The target is a Y4mF family transcriptional regulator from Alteromonadales.

Target sequence: MLLEAKDTKTIGRIAKIVRQQQELDQTTAGAFAGCGINFVSQFENGKPTVQLEKALNVLNALGIRVYLDIPDSVSSNKLTELTGQSNHE

Starting nanobody, numbered sequentially along the chain: QVQLVESGGGLVQPGGSLRLSCAASGFTLNDYTTYWVRQAPGKGPEWLSHMKPGRNSAKYTDSVKGRFTISRDNAKNTLYLQMNSLKPDDTAVYYCVAKRLSGEVTIYWGQGTQVTVSS

The predicted pose of the binder on its target:
């Protein structure tokens, strides 16, 4: 299911719901995301100044994938090169 | 050495059943929180179920409650997942995970077993 992420409060609430439905406590979710319980709590409460990399790590650990909906007017050639390179190791 | 080895995966028709096994060596499963996690193609990991150390109680994510049962046999040092009423959406690689947070964080992952639910 795709949801529009309006702000940090919306993203944090989604993360909390997904975590709780998977029966994970905040300490455990943090362990799998590589961060502490305090970060997970602040992120889920919608703190606007969280470190983006840690937020993405929490989302990924919970099984939440992040997509960017790019304006149609942007040249796809450069984005296609980036996507192709992201599939390479 | 330390190892988790999943087995019991395969191809099954919708409505069928499978029992997954996760044999641990090099450590005692009952000292760890043990999980089943699955990952479908193009999807993120989904944390299905877990058991805490020394306890028989189990927790389940909503999508598998009533259909899946986690259990642990301490004598065989093996974790199980009984999967009933399988659906095409259950198609994924299933992983066994053991975690302990005593002092330092210790996390072990199995290599996974494929489950395919298709008519």
């Amino acid at each position: 299911m795709l949801l529009e992420a309006k702000d940090t409060k919306t993203i944090g609430r989604i993360a909390k719901i997904v975590r709780q439905q998977q029966e994970l406590d905040q300490t455990t979710a943090g362990a799998f995301a590589g961060c502490g319980i305090n970060f997970v709590s602040q992120f889920e409460n919608g703190k606007p100044t969280v470190q983006l990399e840690k937020a993405l790590n929490v989302l990924n650990a919970l099984g939440i994938r992040v997509y960017l909906d790019i304006p149609d007017s942007v040249s796809s050639n450069k984005l296609t090169e980036l996507t192709g390179q992201s599939n390479h190791e | 050495q330390v190892q988790l080895v999943e087995s019991g995966g395969g191809l099954v028709q919708p409505g069928g059943s499978l029992r997954l096994s996760c044999a641990a060596s090099g450590f005692t499963l009952n000292d760890y929180t043990t999980y089943w996690v699955r990952q479908a193609p193009g999807k993120g990991p989904e944390w299905l179920s877990h058991m805490k150390p020394g306890r028989n109680s189990a927790k389940y994510t909503d999508s598998v409650k009533g259909r899946f049962t986690i259990s642990r046999d301490n004598a065989k040092n093996t974790l199980y997942l009984q999967m009933n009423s399988l659906k095409p959406d259950d198609t994924a690689v299933y992983y066994c995970v053991a975690k302990r947070l005593s002092g330092e964080v210790t996390i072990y992952w199995g290599q996974g077993t494929q489950v395919t639910v298709s008519s």

All structures and binding outcomes here are computed predictions, not measurements.

## Mutant 1: K99R

The predicted interaction between the target and the K99R variant suffers badly. In the starting binder, K99 of CDR3 lies against target T28 and F32. Arginine keeps the positive charge but ends in a broader group, which may fit poorly there. The mutant has no reliable pose, so its contacts are unknown, and the starting design remains the running best.

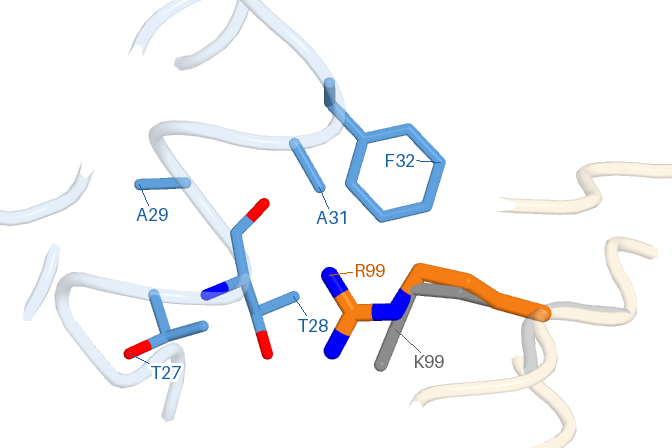
K99R laid onto the earlier pose, with the old side chain gray, the new one orange and target residues, including T28 and F32, blue. Here and below, any dashes link polar atoms that lie close in one sampled model; the text counts only contacts that most of the models share.

## Mutant 2: Y35R

As far as binding the target goes, Y35R is predicted to be highly detrimental. The binder's Y35, in CDR1, rests against target L24, T28 and F32, a largely nonpolar patch. Replacing its ring with a flexible, charged chain probably spoils that fit, and no dependable complex emerges.

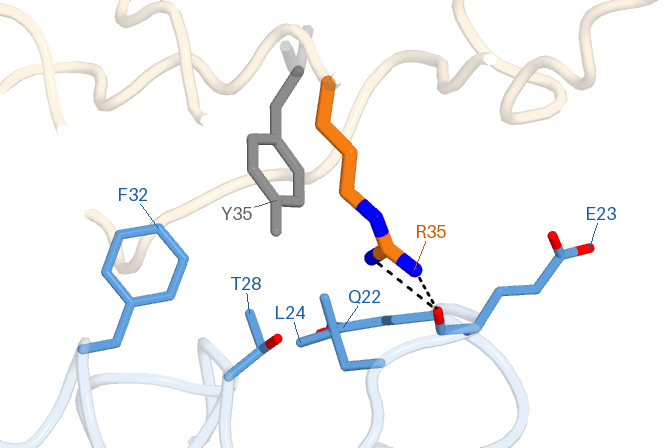
Y35R near target Q22, E23, L24, T28 and F32.

## Mutant 3: Y35L and L101I

When Y35L and L101I are introduced, the modelled complex is much weaker. Leucine keeps binder position 35 hydrophobic but lacks the flat ring, while isoleucine reshapes the CDR3 residue that touches target T27. With two mutations and an uncertain pose, neither can be blamed alone.

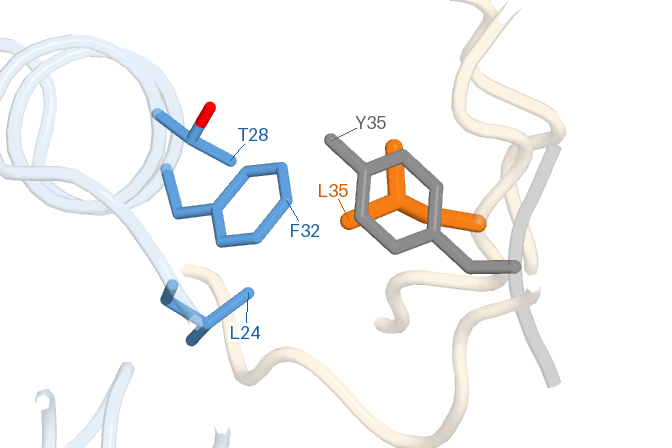
Y35L beside target L24, T28 and F32.

## Mutant 4: Y35W

With Y35W, the computed interaction suffers greatly. Tryptophan is aromatic like tyrosine, yet this binder cannot be placed reliably. Its double ring may be too large for the space beside target L24, T28 and F32. The running best is still the starting design.

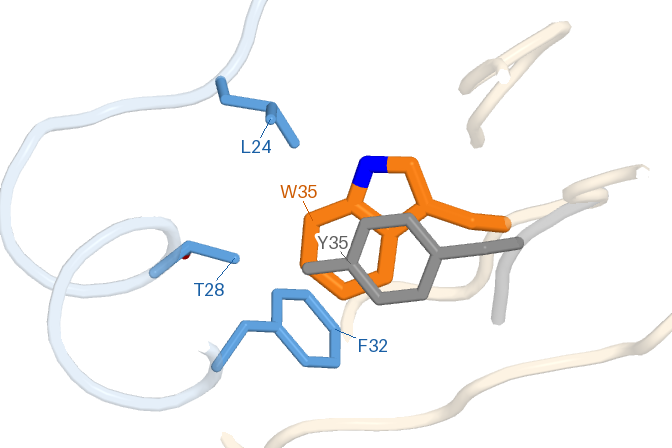
Y35W beside target L24, T28 and F32.

## Mutant 5: K99L and I107F

For predicted binding, K99L with I107F is beneficial. In CDR3, L99 keeps lysine's contact with target T28 but loses the one with F32, while F107 meets target F32 as isoleucine did. Removing a charge beside a nonpolar surface could help, as could pairing two aromatic rings, but their effects are not separated. Both mutations enter the running best.

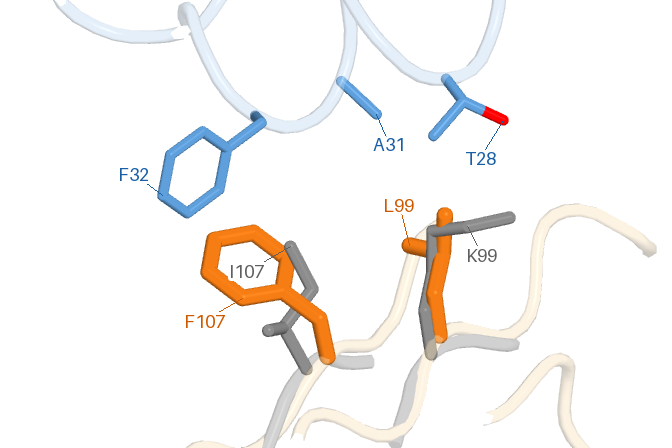
K99L and I107F with target T28, A31 and F32.

## Mutant 6: L99F and R100S

Adding L99F and R100S gives a weaker predicted complex. The binder's F99 reaches target A31 as well as T28, and its neighbour at 100 has no lasting target contact before or after. Elsewhere, framework D62 loses touch with target Q21. A larger side chain can thus gain a local contact without the design improving, and neither mutation is kept.

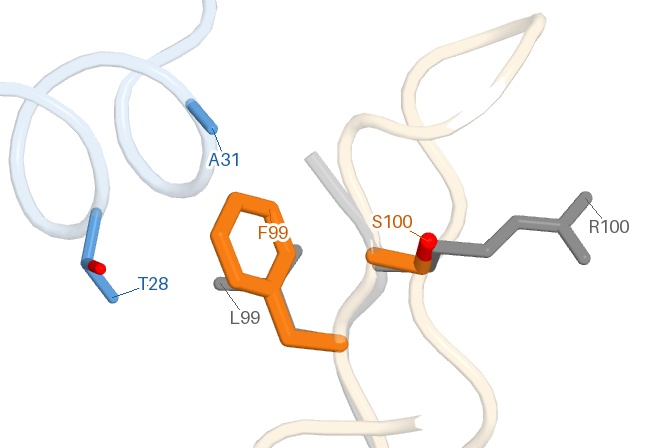
L99F and R100S with target T28 and A31.

## Mutant 7: Y35Q and L99I

The modelled interaction suffers severely in the variant carrying Y35Q and L99I. In the running best, Y35 touches target L24 and L99 touches target T28. Glutamine puts a polar amide where the ring was, and isoleucine branches closer to the backbone than leucine. Either could disturb the packing, but the pose is too uncertain to tell.

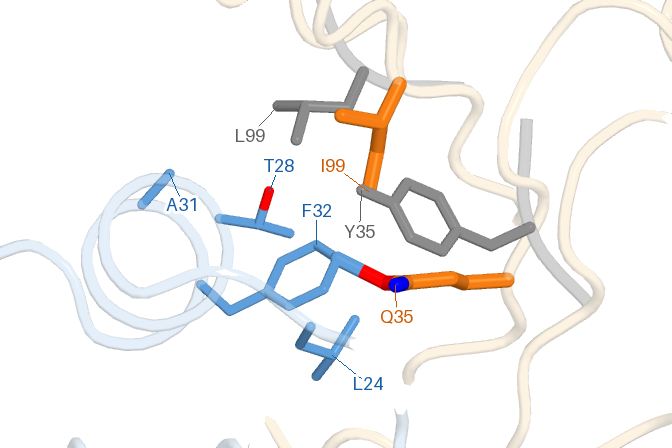
Y35Q and L99I with target L24, T28, A31 and F32.

## Mutant 8: T34S and F107Y

Together, T34S and F107Y are predicted to be beneficial for binding. The binder's Y107 keeps a ring against target F32 and adds a hydroxyl, while CDR1 position 34 makes no persistent target contact as either residue. These contacts do not explain the gain. Both mutations are carried into the running best.

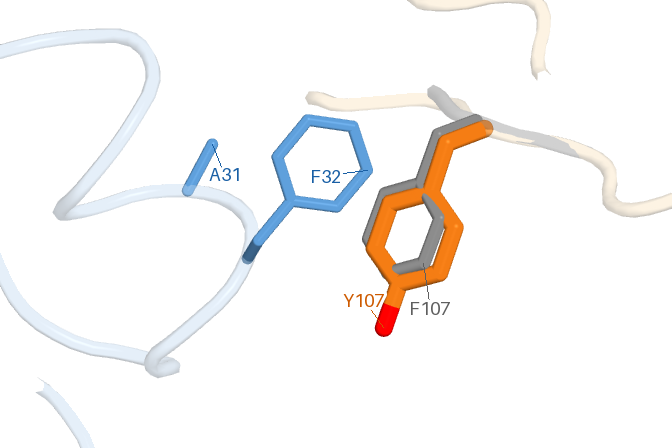
F107Y beside target A31 and F32.

## Mutant 9: K52H and V105Y

When K52H and V105Y are introduced, the complex is expected to be far weaker. In the running best, K52 of CDR2 forms a salt bridge with target D25, and V105 of CDR3 just grazes target A31. Histidine, shorter and mostly uncharged, would probably lose the bridge, and tyrosine may cause crowding. There is no trustworthy pose to distinguish these explanations.

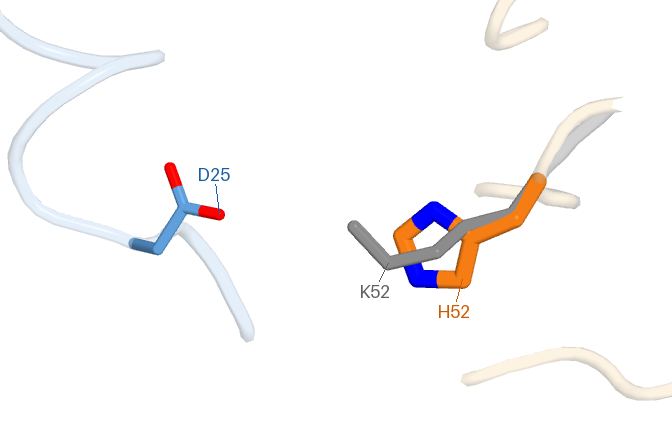
K52H laid onto the earlier pose, with target D25.

## Mutant 10: K59T and L99W

The predicted interaction suffers heavily with K59T and L99W. Beforehand, K59 of CDR2 lies along target E23, and the binder's L99 contacts target T28 and F32. Threonine may be too short to reach its partner and tryptophan too bulky for its space, although the mutant's placement is unresolved.

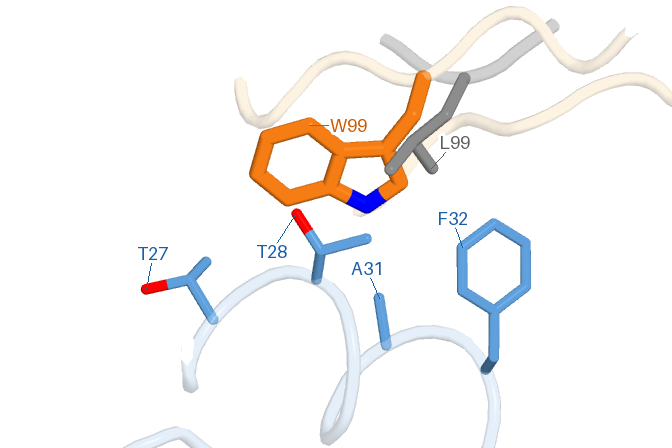
L99W with target T27, T28, A31 and F32.

## Mutant 11: L99R and Y107I

As far as computed binding goes, L99R with Y107I is strongly detrimental. Both binder positions touch target F32 in the running best. The mutations restore a charge at 99 and remove the ring at 107, plausibly undoing the packing around that phenylalanine. No credible pose results.

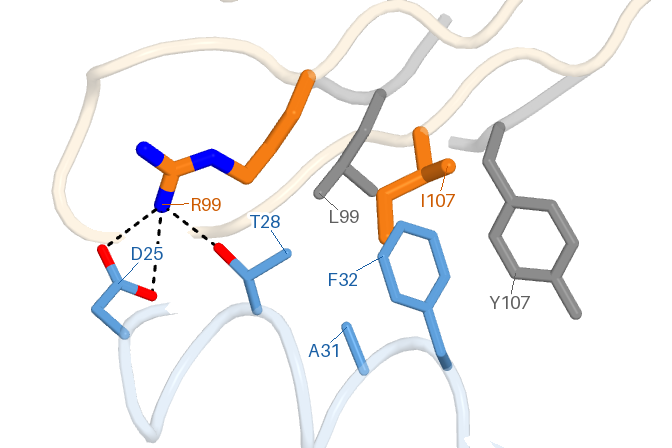
L99R and Y107I with target D25, T28, A31 and F32.

## Mutant 12: V105T and Y107H

With V105T and Y107H in place, the predicted complex is about as tight as before. The binder's T105 brushes target A31 as valine did, H107 retains the contact with target F32, and framework W109 gains one with that same residue. A smaller, more polar ring therefore seems tolerable at 107, at least in this pairing. The running best is unchanged.

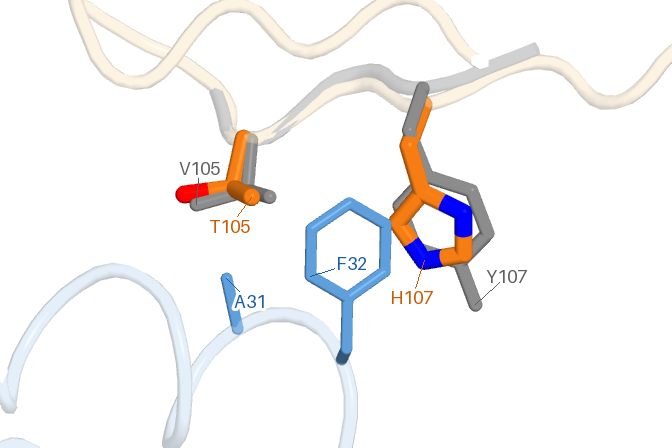
Y107H and V105T with target A31 and F32.

## Mutant 13: Y35F

The modelled interaction between the target and the Y35F variant benefits. The binder's F35 touches target L24, T28 and F32, just as tyrosine did. Only the hydroxyl is gone, which suggests that this patch suits a ring of this size without a polar group that is costly to bury. Y35F joins the running best.

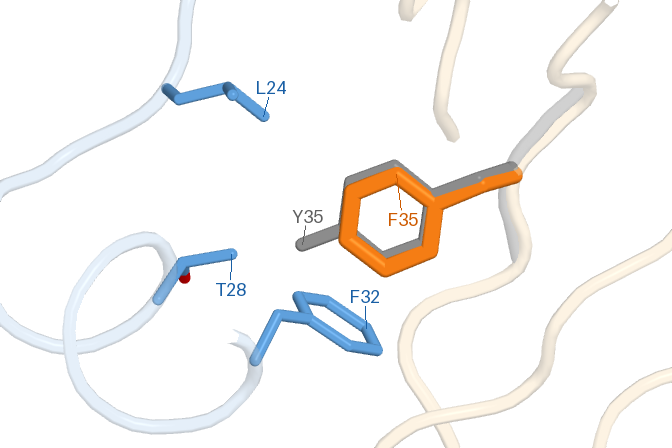
Y35F beside target L24, T28 and F32.

## Mutant 14: F35M

For binding the target, F35M is predicted to be very detrimental. Methionine is nonpolar, but its flexible chain replaces a rigid ring seated against target L24, T28 and F32, and the pose becomes unreliable. Shape appears to matter here as well as hydrophobicity, and F35 stays.

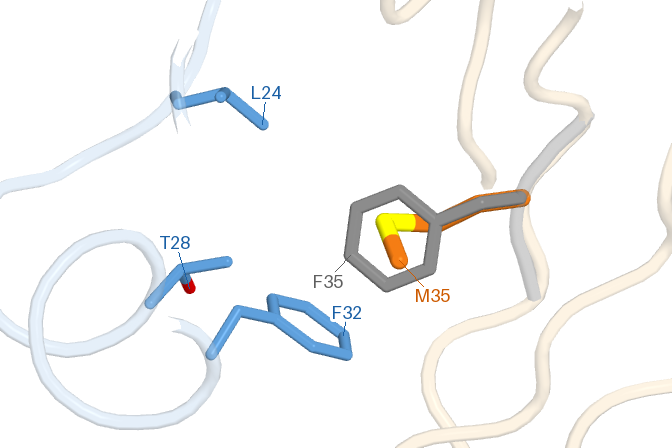
F35M laid onto the earlier pose, with target L24, T28 and F32.

## Mutant 15: L99R and Y107I alongside F35

When L99R and Y107I are introduced again, now in the binder carrying F35, the computed complex is much weaker. The running best has L99 against target T28, A31 and F32, and Y107 against target F32. The mutant again lacks a well-defined pose, so phenylalanine at 35 apparently cannot compensate for this pair.

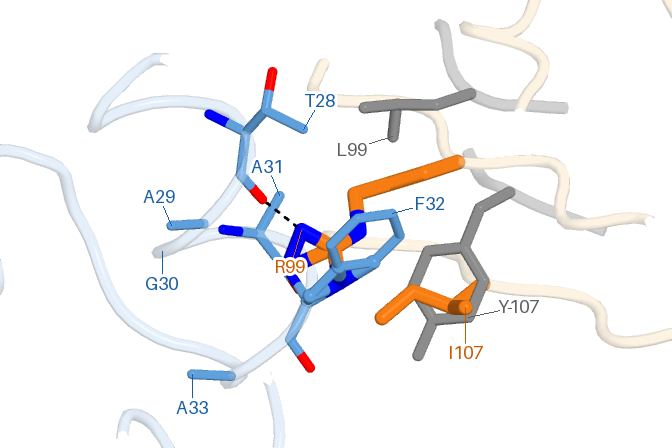
L99R and Y107I with target residues T28 through A33.

## Mutant 16: N56D

The predicted interaction is essentially unaffected by N56D. This CDR2 position has no sustained target contact as asparagine or aspartate, which probably explains why the added negative charge matters little. The mutation is not kept.

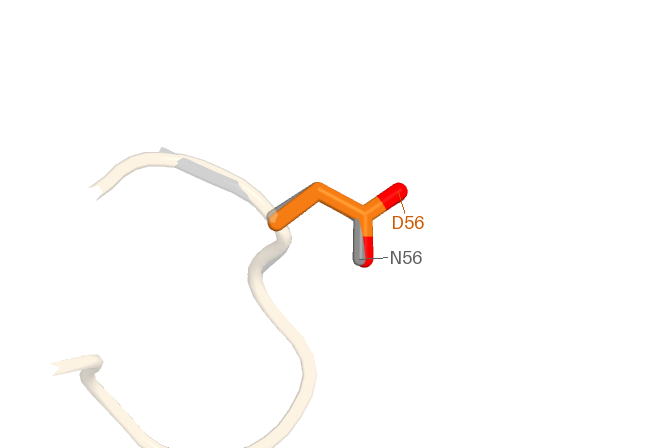
N56D, with no target residue close enough to be drawn.

## What the target wants

The overall best design is mutant 13, which carries T34S, Y35F, K99L and I107Y relative to the start. It is predicted to bind far better than the starting nanobody, and its interface is modelled with confidence.

Final sequence: QVQLVESGGGLVQPGGSLRLSCAASGFTLNDYTSFWVRQAPGKGPEWLSHMKPGRNSAKYTDSVKGRFTISRDNAKNTLYLQMNSLKPDDTAVYYCVALRLSGEVTYYWGQGTQVTVSS

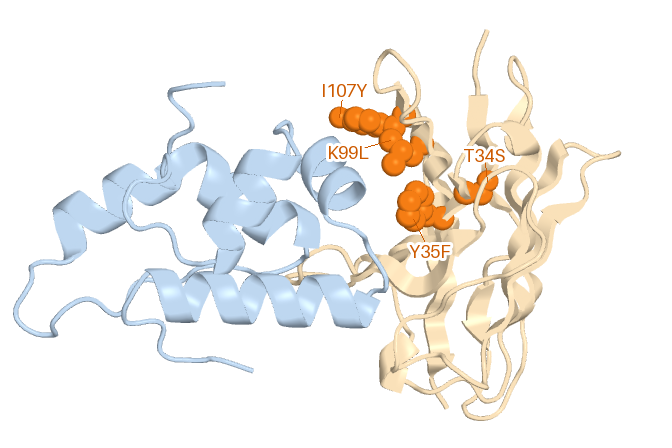
The final complex, with the target pale blue, the binder pale orange and side chains that differ from the start as orange spheres.

The predictions favor an uncharged, largely hydrophobic cluster around target F32 and nearby L24, T28 and A31. On the binder, that means phenylalanine at 35, leucine at 99 and a ring at 107, with tyrosine in the best design and histidine apparently tolerated. The binder's V97 also meets target F32, and its L101 meets target T27.

Around this cluster, the favored design keeps CDR2 K52 paired with target D25, and CDR2 H50 and K59 against target E23. The framework contributes too, although these residues are untested by mutation. Its W47 lies against target Q22, L24 and F32 and hydrogen bonds to Q22 and the A61 backbone. Framework T61 and D62 meet target Q21, while framework G42 and P45 meet target R65 and G63, respectively.

The predictions argue against arginine at binder position 99 and against a charged, flexible or oversized side chain at 35. Large aromatics at 99 and replacement of the CDR2 lysines also look unfavorable, though that evidence comes only from paired mutations.